# Side-chain swaps in a minibinder against ribonuclease Z

The target was ribonuclease Z from Flavobacteriales, and the sequence used may represent just one domain of it.

Target sequence: MDSIKYFNPKTSSELNQLLEKLLVNDFNFNIIINLDNLNDISFLTKIYNLLDLLKKNKKSLVVVSSHLIDKQVNVVPTLSEAYDIIELEEIERDLLS

Starting binder, 63 residues: NEKLEIVFELLGQGRFDERYIELIRRIIEEAPPDQLEEVLEILREIAERHIAEQEERERAAQQ

This is the structural model for those sequences.
């Protein structure tokens, strides 16, 4: 399994700074972002842009939240499930390669 | 296919998120026929681990 970076921003300001940093860098890891402490959905557009960037790099993005429901990004309620989703997506990518 | 039946039986036993089930179904559909048995074995192991973790969490919560 490729490397996974976990982020748990505590404020909307921290989330914004994180997303701006991730969107401008080249990286080679899967990302889990825990949004369970945040109710602000104004950052969904940046999250979708990050998802597109990760897909182009053959990496996964998973959001951890017990509140958020979304059709584009995978949202799961626990960190354990987030790791499982990444493992399954890595299997799928290996099959398609 | 006996291995396929095992995977779907496990999916029925646990409390799997809809995204989980859909992803597993897609992987099965995408697997080439000569890789299907290996893929099904991997999916069985992942599903069993998920169920075991779920049961452990439930057991701990009841104590």

The site consisted of a target helix and the loop before it. Along the helix, hydrophobic Ile85, Leu88, Ile91, Leu95 and Leu96 lay among acidic Glu81, Asp84, Glu87, Glu89 and Glu92. The binder faced this surface with its second and third helices.

Every structure and outcome here came from computational prediction, and none was measured. In each round, a script made one swap in the running best, which at first was the starting design.

## 1. Aspartate in place of Glu30

Aspartate in place of Glu30, in the binder's second helix, was predicted to impair binding. Glutamate had rested against the target's Leu96 and Glu92, despite sharing the latter's charge. The shorter aspartate stayed near Glu92 but lost Leu96, so it probably kept the repulsion while giving up useful packing. The binder's His50 also lost contact with target Glu81.

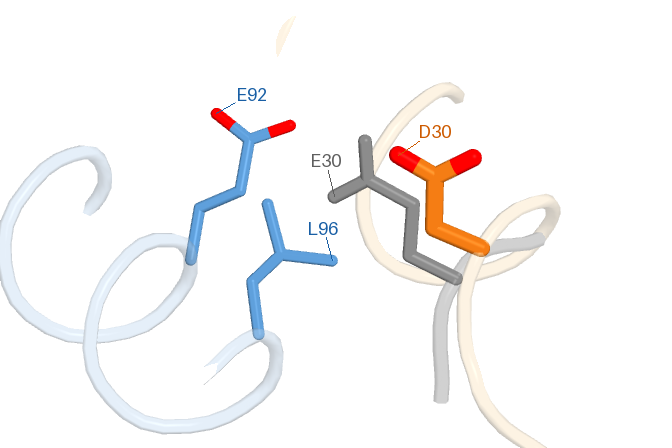
Aspartate (orange) in place of Glu30 (gray), with the target's Glu92 and Leu96 in blue. Here and below, any dashes link polar atoms that lie close in one sampled model; some don't hold up in repeat predictions, and the text doesn't count them.

## 2. Serine in place of Ile27

With serine in place of Ile27, predicted binding was severely impaired. From the second helix, isoleucine had nestled against the target's Leu88, Ile91 and Glu92. The variant could not be placed reliably on the target, plausibly because a small polar side chain could not cover this largely hydrophobic patch.

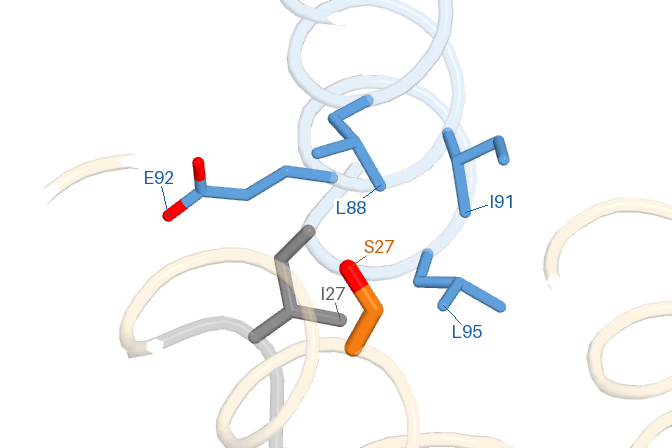
Serine in place of Ile27, with the target's Leu88, Ile91, Glu92 and Leu95.

## 3. Leucine in place of Ile27

Leucine in place of Ile27 impaired predicted binding. It reached the same target residues as isoleucine, and the binder's Ile46 gained a contact with target Asp84, so the contacts did not explain the decline. The two isomers branch at different carbons, which suggested that shape mattered alongside hydrophobicity.

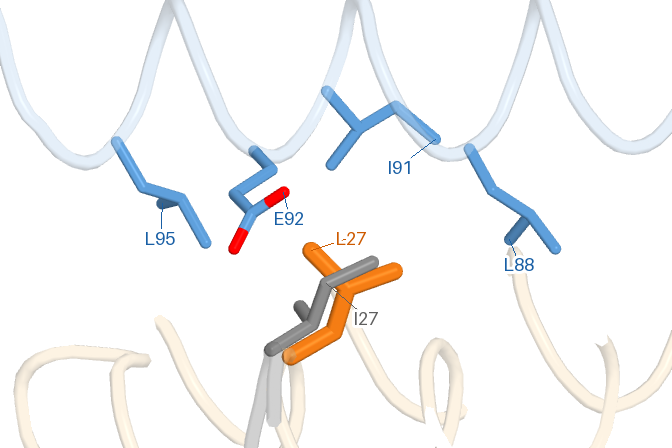
Leucine in place of Ile27, with the target's Leu88, Ile91, Glu92 and Leu95.

## 4. Lysine in place of Ala31

Lysine in place of Ala31, in the loop after the binder's second helix, was predicted to impair binding greatly. Alanine had only grazed the target's Leu95, and with lysine no dependable complex emerged. A long, charged side chain may have been hard to accommodate beside that leucine.

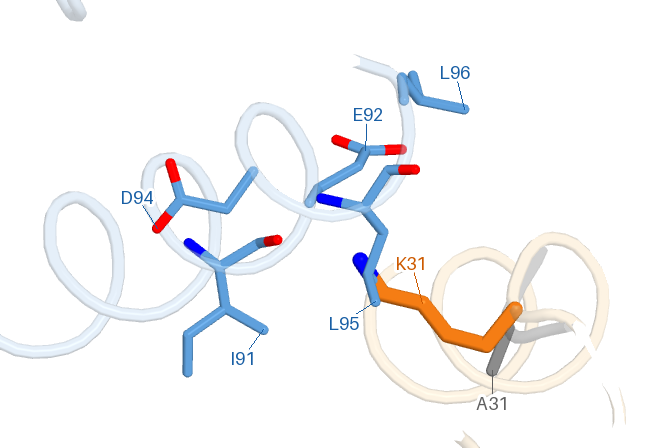
Lysine in place of Ala31, overlaid on the earlier design's pose, with the target's Ile91, Glu92, Asp94, Leu95 and Leu96.

## 5. Leucine in place of Gln35

Leucine in place of Gln35 left predicted binding about the same. Both side chains merely brushed the target's Leu95 from a binder loop, so the position was probably too peripheral for added hydrophobicity to help. The swap was not kept.

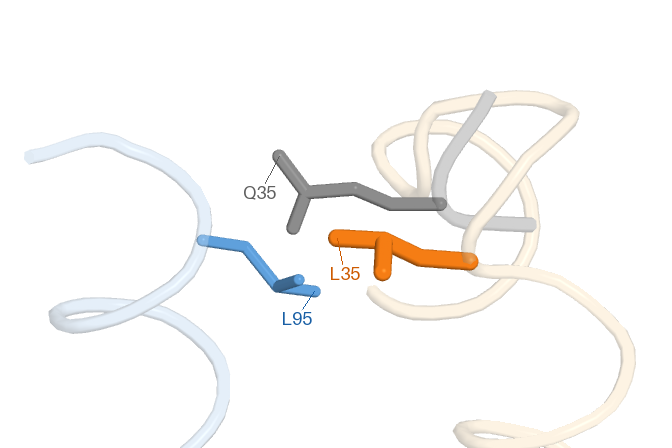
Leucine in place of Gln35, with the target's Leu95.

## 6. Glutamate in place of Leu23

Glutamate in place of Leu23, in the second helix, sharply impaired modelled binding. Leucine had lain against the target's Leu88, whereas the variant had no reliable placement. The swap likely spoiled a close hydrophobic fit while bringing negative charge toward an acidic helix.

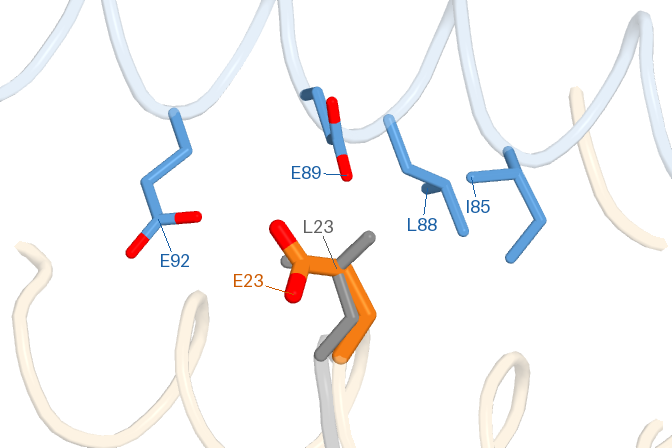
Glutamate in place of Leu23, with the target's Ile85, Leu88, Glu89 and Glu92.

## 7. Glutamine in place of Arg49

In the binder's third helix, glutamine in place of Arg49 was predicted to impair binding. Arginine had formed salt bridges with the target's Asp84 and Glu87. Glutamine, shorter and neutral, made no lasting target contact, and binder His50 lost target Glu81. The missing charge pairing was the likeliest cause.

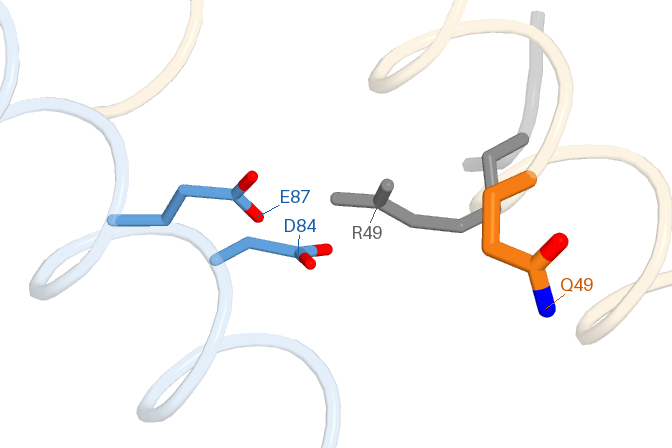
Glutamine in place of Arg49, with the target's Asp84 and Glu87.

## 8. Tyrosine in place of Arg26

Tyrosine in place of Arg26 greatly impaired predicted binding. Arginine had reached from the second helix to form a salt bridge with the target's Glu92, and the variant's position on the target was uncertain. A bulky, uncharged ring presumably could not stand in for that flexible, positive side chain.

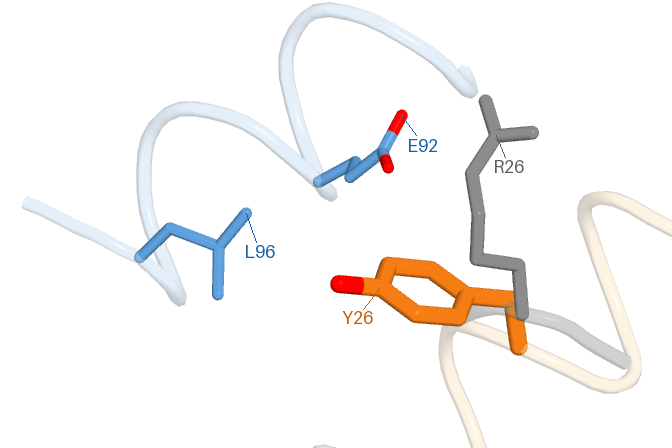
Tyrosine in place of Arg26, with the target's Glu92 and Leu96.

## 9. Tryptophan in place of Ile24

Putting tryptophan in place of Ile24, in the second helix, was predicted to impair binding. Both residues met the target's Leu88, so the contacts offered no clear explanation. The larger ring found no additional partner and may have fitted less comfortably.

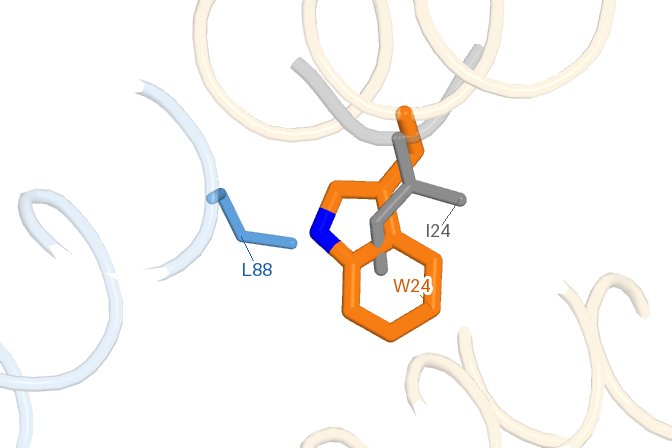
Tryptophan in place of Ile24, with the target's Leu88.

## 10. Tyrosine in place of Ile27

With tyrosine in place of Ile27, computed binding was heavily impaired. Isoleucine's fit against the target's Leu88, Ile91 and Glu92 gave way to a complex too uncertain to interpret. Together with serine and leucine, this suggested that the position needed isoleucine's particular size and shape.

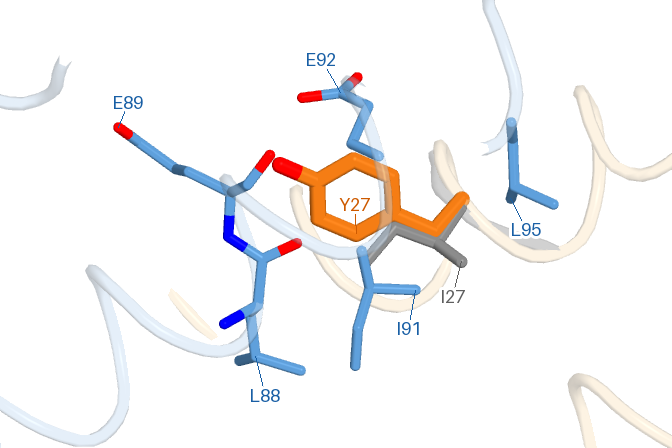
Tyrosine in place of Ile27, overlaid on the earlier design's pose, with the target's Leu88, Glu89, Ile91, Glu92 and Leu95.

## 11. Phenylalanine in place of Leu23

Phenylalanine in place of Leu23 was predicted to impair binding severely. No trustworthy arrangement emerged to show whether the ring kept leucine's contact with target Leu88. Since charged and aromatic replacements both fared badly, the space probably suited a medium-sized aliphatic side chain.

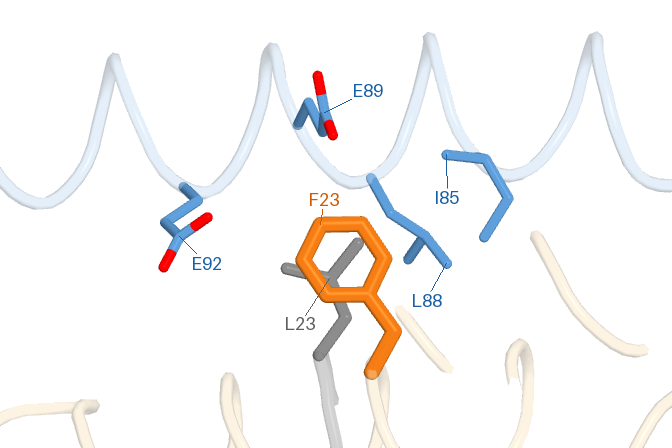
Phenylalanine in place of Leu23, with the target's Ile85, Leu88, Glu89 and Glu92.

## 12. Lysine in place of Arg57

Lysine in place of Arg57, in the third helix, made no appreciable difference to predicted binding. Arginine had skimmed the target's Thr78, and lysine lightly met Thr78 and Ser80. Keeping the charge at such a marginal contact apparently changed little. The starting design remained the running best.

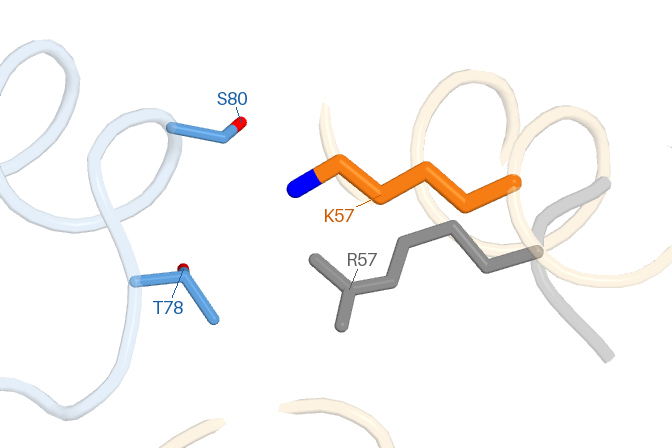
Lysine in place of Arg57, with the target's Thr78 and Ser80.

## 13. Histidine in place of Ile46

Histidine in place of Ile46, in the third helix, was predicted to improve binding, and the variant became the running best. Isoleucine had leaned on the target's Glu87 and Leu88. Histidine kept both, added Asp84 and hydrogen-bonded to Glu87. A ring able both to pack and to donate a hydrogen bond plausibly suited this border between hydrophobic and acidic surface.

Elsewhere, binder Asp17 came up against the like-charged target Glu81, and binder Arg19 met target Val76. The binder's Arg49, His50 and Glu53 lost their links to the target's Asp84, Glu81 and Ser80, respectively, so the benefit may not have been purely local.

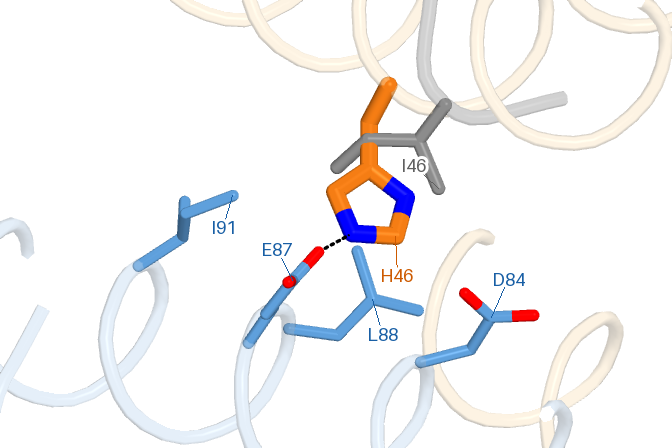
Histidine in place of Ile46, with the target's Asp84, Glu87, Leu88 and Ile91.

## 14. Leucine in place of Asp17

Leucine in place of Asp17, in the loop before the second helix, impaired predicted binding and was not kept. Aspartate had sat against the target's Glu81. Leucine retained that contact without the like charge and also reached target Val76 and Pro77. Among other shifts, binder Arg19 traded target Val76 for Asn74. These seemingly favorable contacts did not explain the outcome, though a wholly nonpolar side chain may have been a poor neighbor for Glu81.

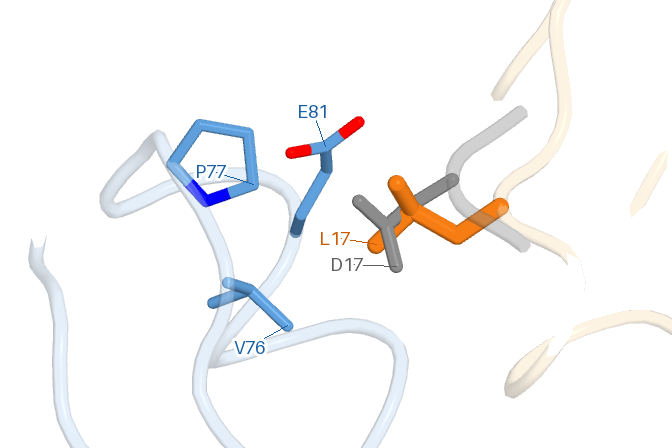
Leucine in place of Asp17, with the target's Val76, Pro77 and Glu81.

## 15. Histidine in place of Asp17

Histidine in place of Asp17 improved predicted binding and joined His46 in the running best. Like leucine, it removed the negative charge beside target Glu81 and added contacts with Val76 and Pro77. The difference therefore probably lay in the polar ring, which could cover the target's loop while remaining compatible with the nearby carboxylate.

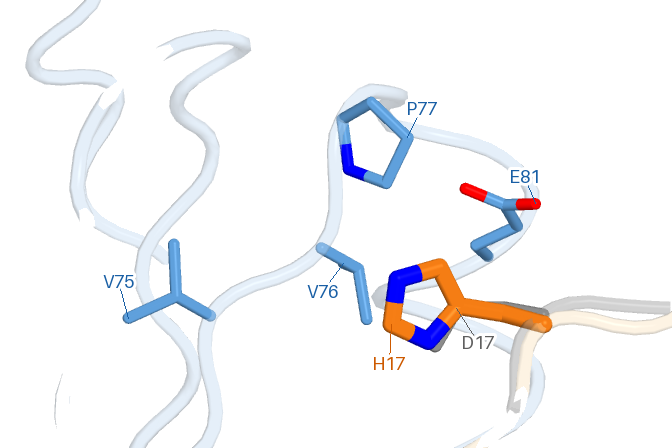
Histidine in place of Asp17, with the target's Val75, Val76, Pro77 and Glu81.

## 16. Leucine in place of Glu30

Leucine in place of Glu30 was predicted to impair binding greatly. Locally the swap looked attractive, since it removed a like charge, kept the target's Glu92 and Leu96, and added Leu95. Despite some gains elsewhere, however, the binder's His17, Val39 and Ile42 lost the target's Glu81, Leu95 and Ile91, respectively. The binder may have settled differently, at a cost to the wider interface.

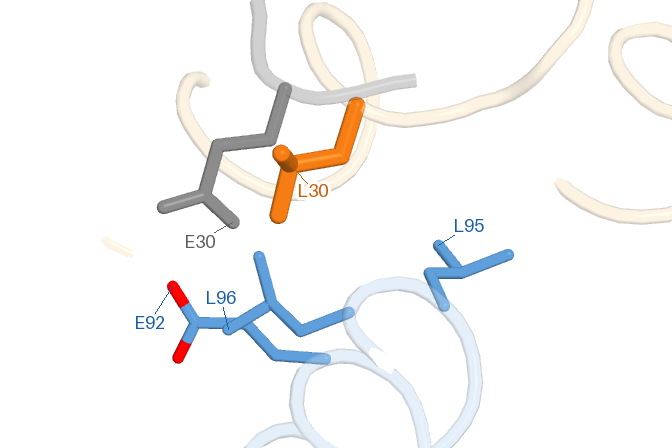
Leucine in place of Glu30, with the target's Glu92, Leu95 and Leu96.

## 17. Alanine in place of Glu30

With alanine in place of Glu30, predicted binding was strongly impaired. Alanine lost the target's Glu92 and scarcely reached Leu96, while the binder's His17 and Ile42 again parted from target Glu81 and Ile91. Given the results with aspartate and leucine, glutamate's combination of length and polarity may have helped seat the binder.

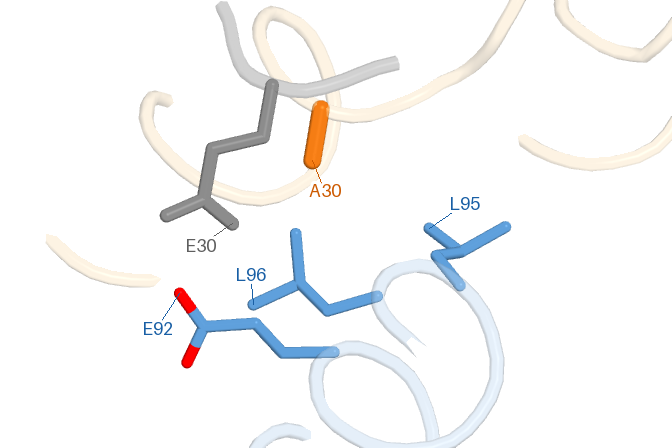
Alanine in place of Glu30, with the target's Glu92, Leu95 and Leu96.

## The final design and what the target favors

The overall best carried histidine in place of both Asp17 and Ile46. It was predicted to bind far better than the starting design, with a confidently modelled interface.

Final sequence: NEKLEIVFELLGQGRFHERYIELIRRIIEEAPPDQLEEVLEILREHAERHIAEQEERERAAQQ

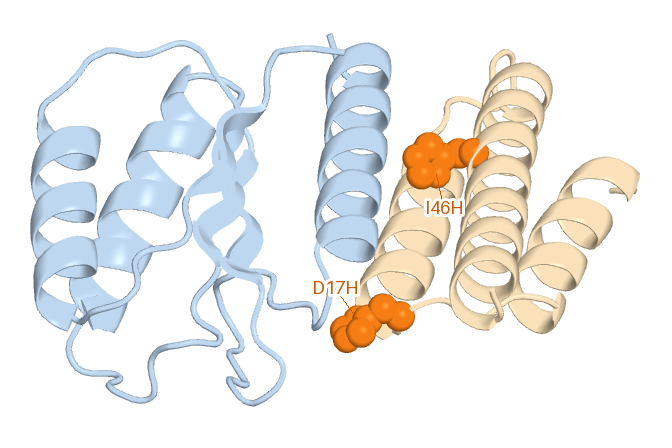
The final complex, with the target pale blue, the binder pale orange and the changed side chains, His17 and His46, as orange spheres.

The predictions favored a closely fitted aliphatic center, with the binder's Leu23, Ile24 and Ile27 gathered around target Leu88. The binder's Tyr20, Val39 and Ile42 extended the packing but were never varied. On the flanks, the predictions favored arginine at binder positions 26 and 49, paired with target Glu92 and Glu87. Histidine was preferred at binder positions 17 and 46, where hydrophobic and acidic surfaces met, and glutamate at 30 despite the neighboring like charge.

The predictions argued against aromatic, polar or differently branched replacements in the center, removing either salt-bridging arginine, and lysine at binder position 31. They also gave no support to adding hydrophobicity at the edges: leucine made no appreciable difference at binder position 35 and impaired predicted binding at 17 and 30.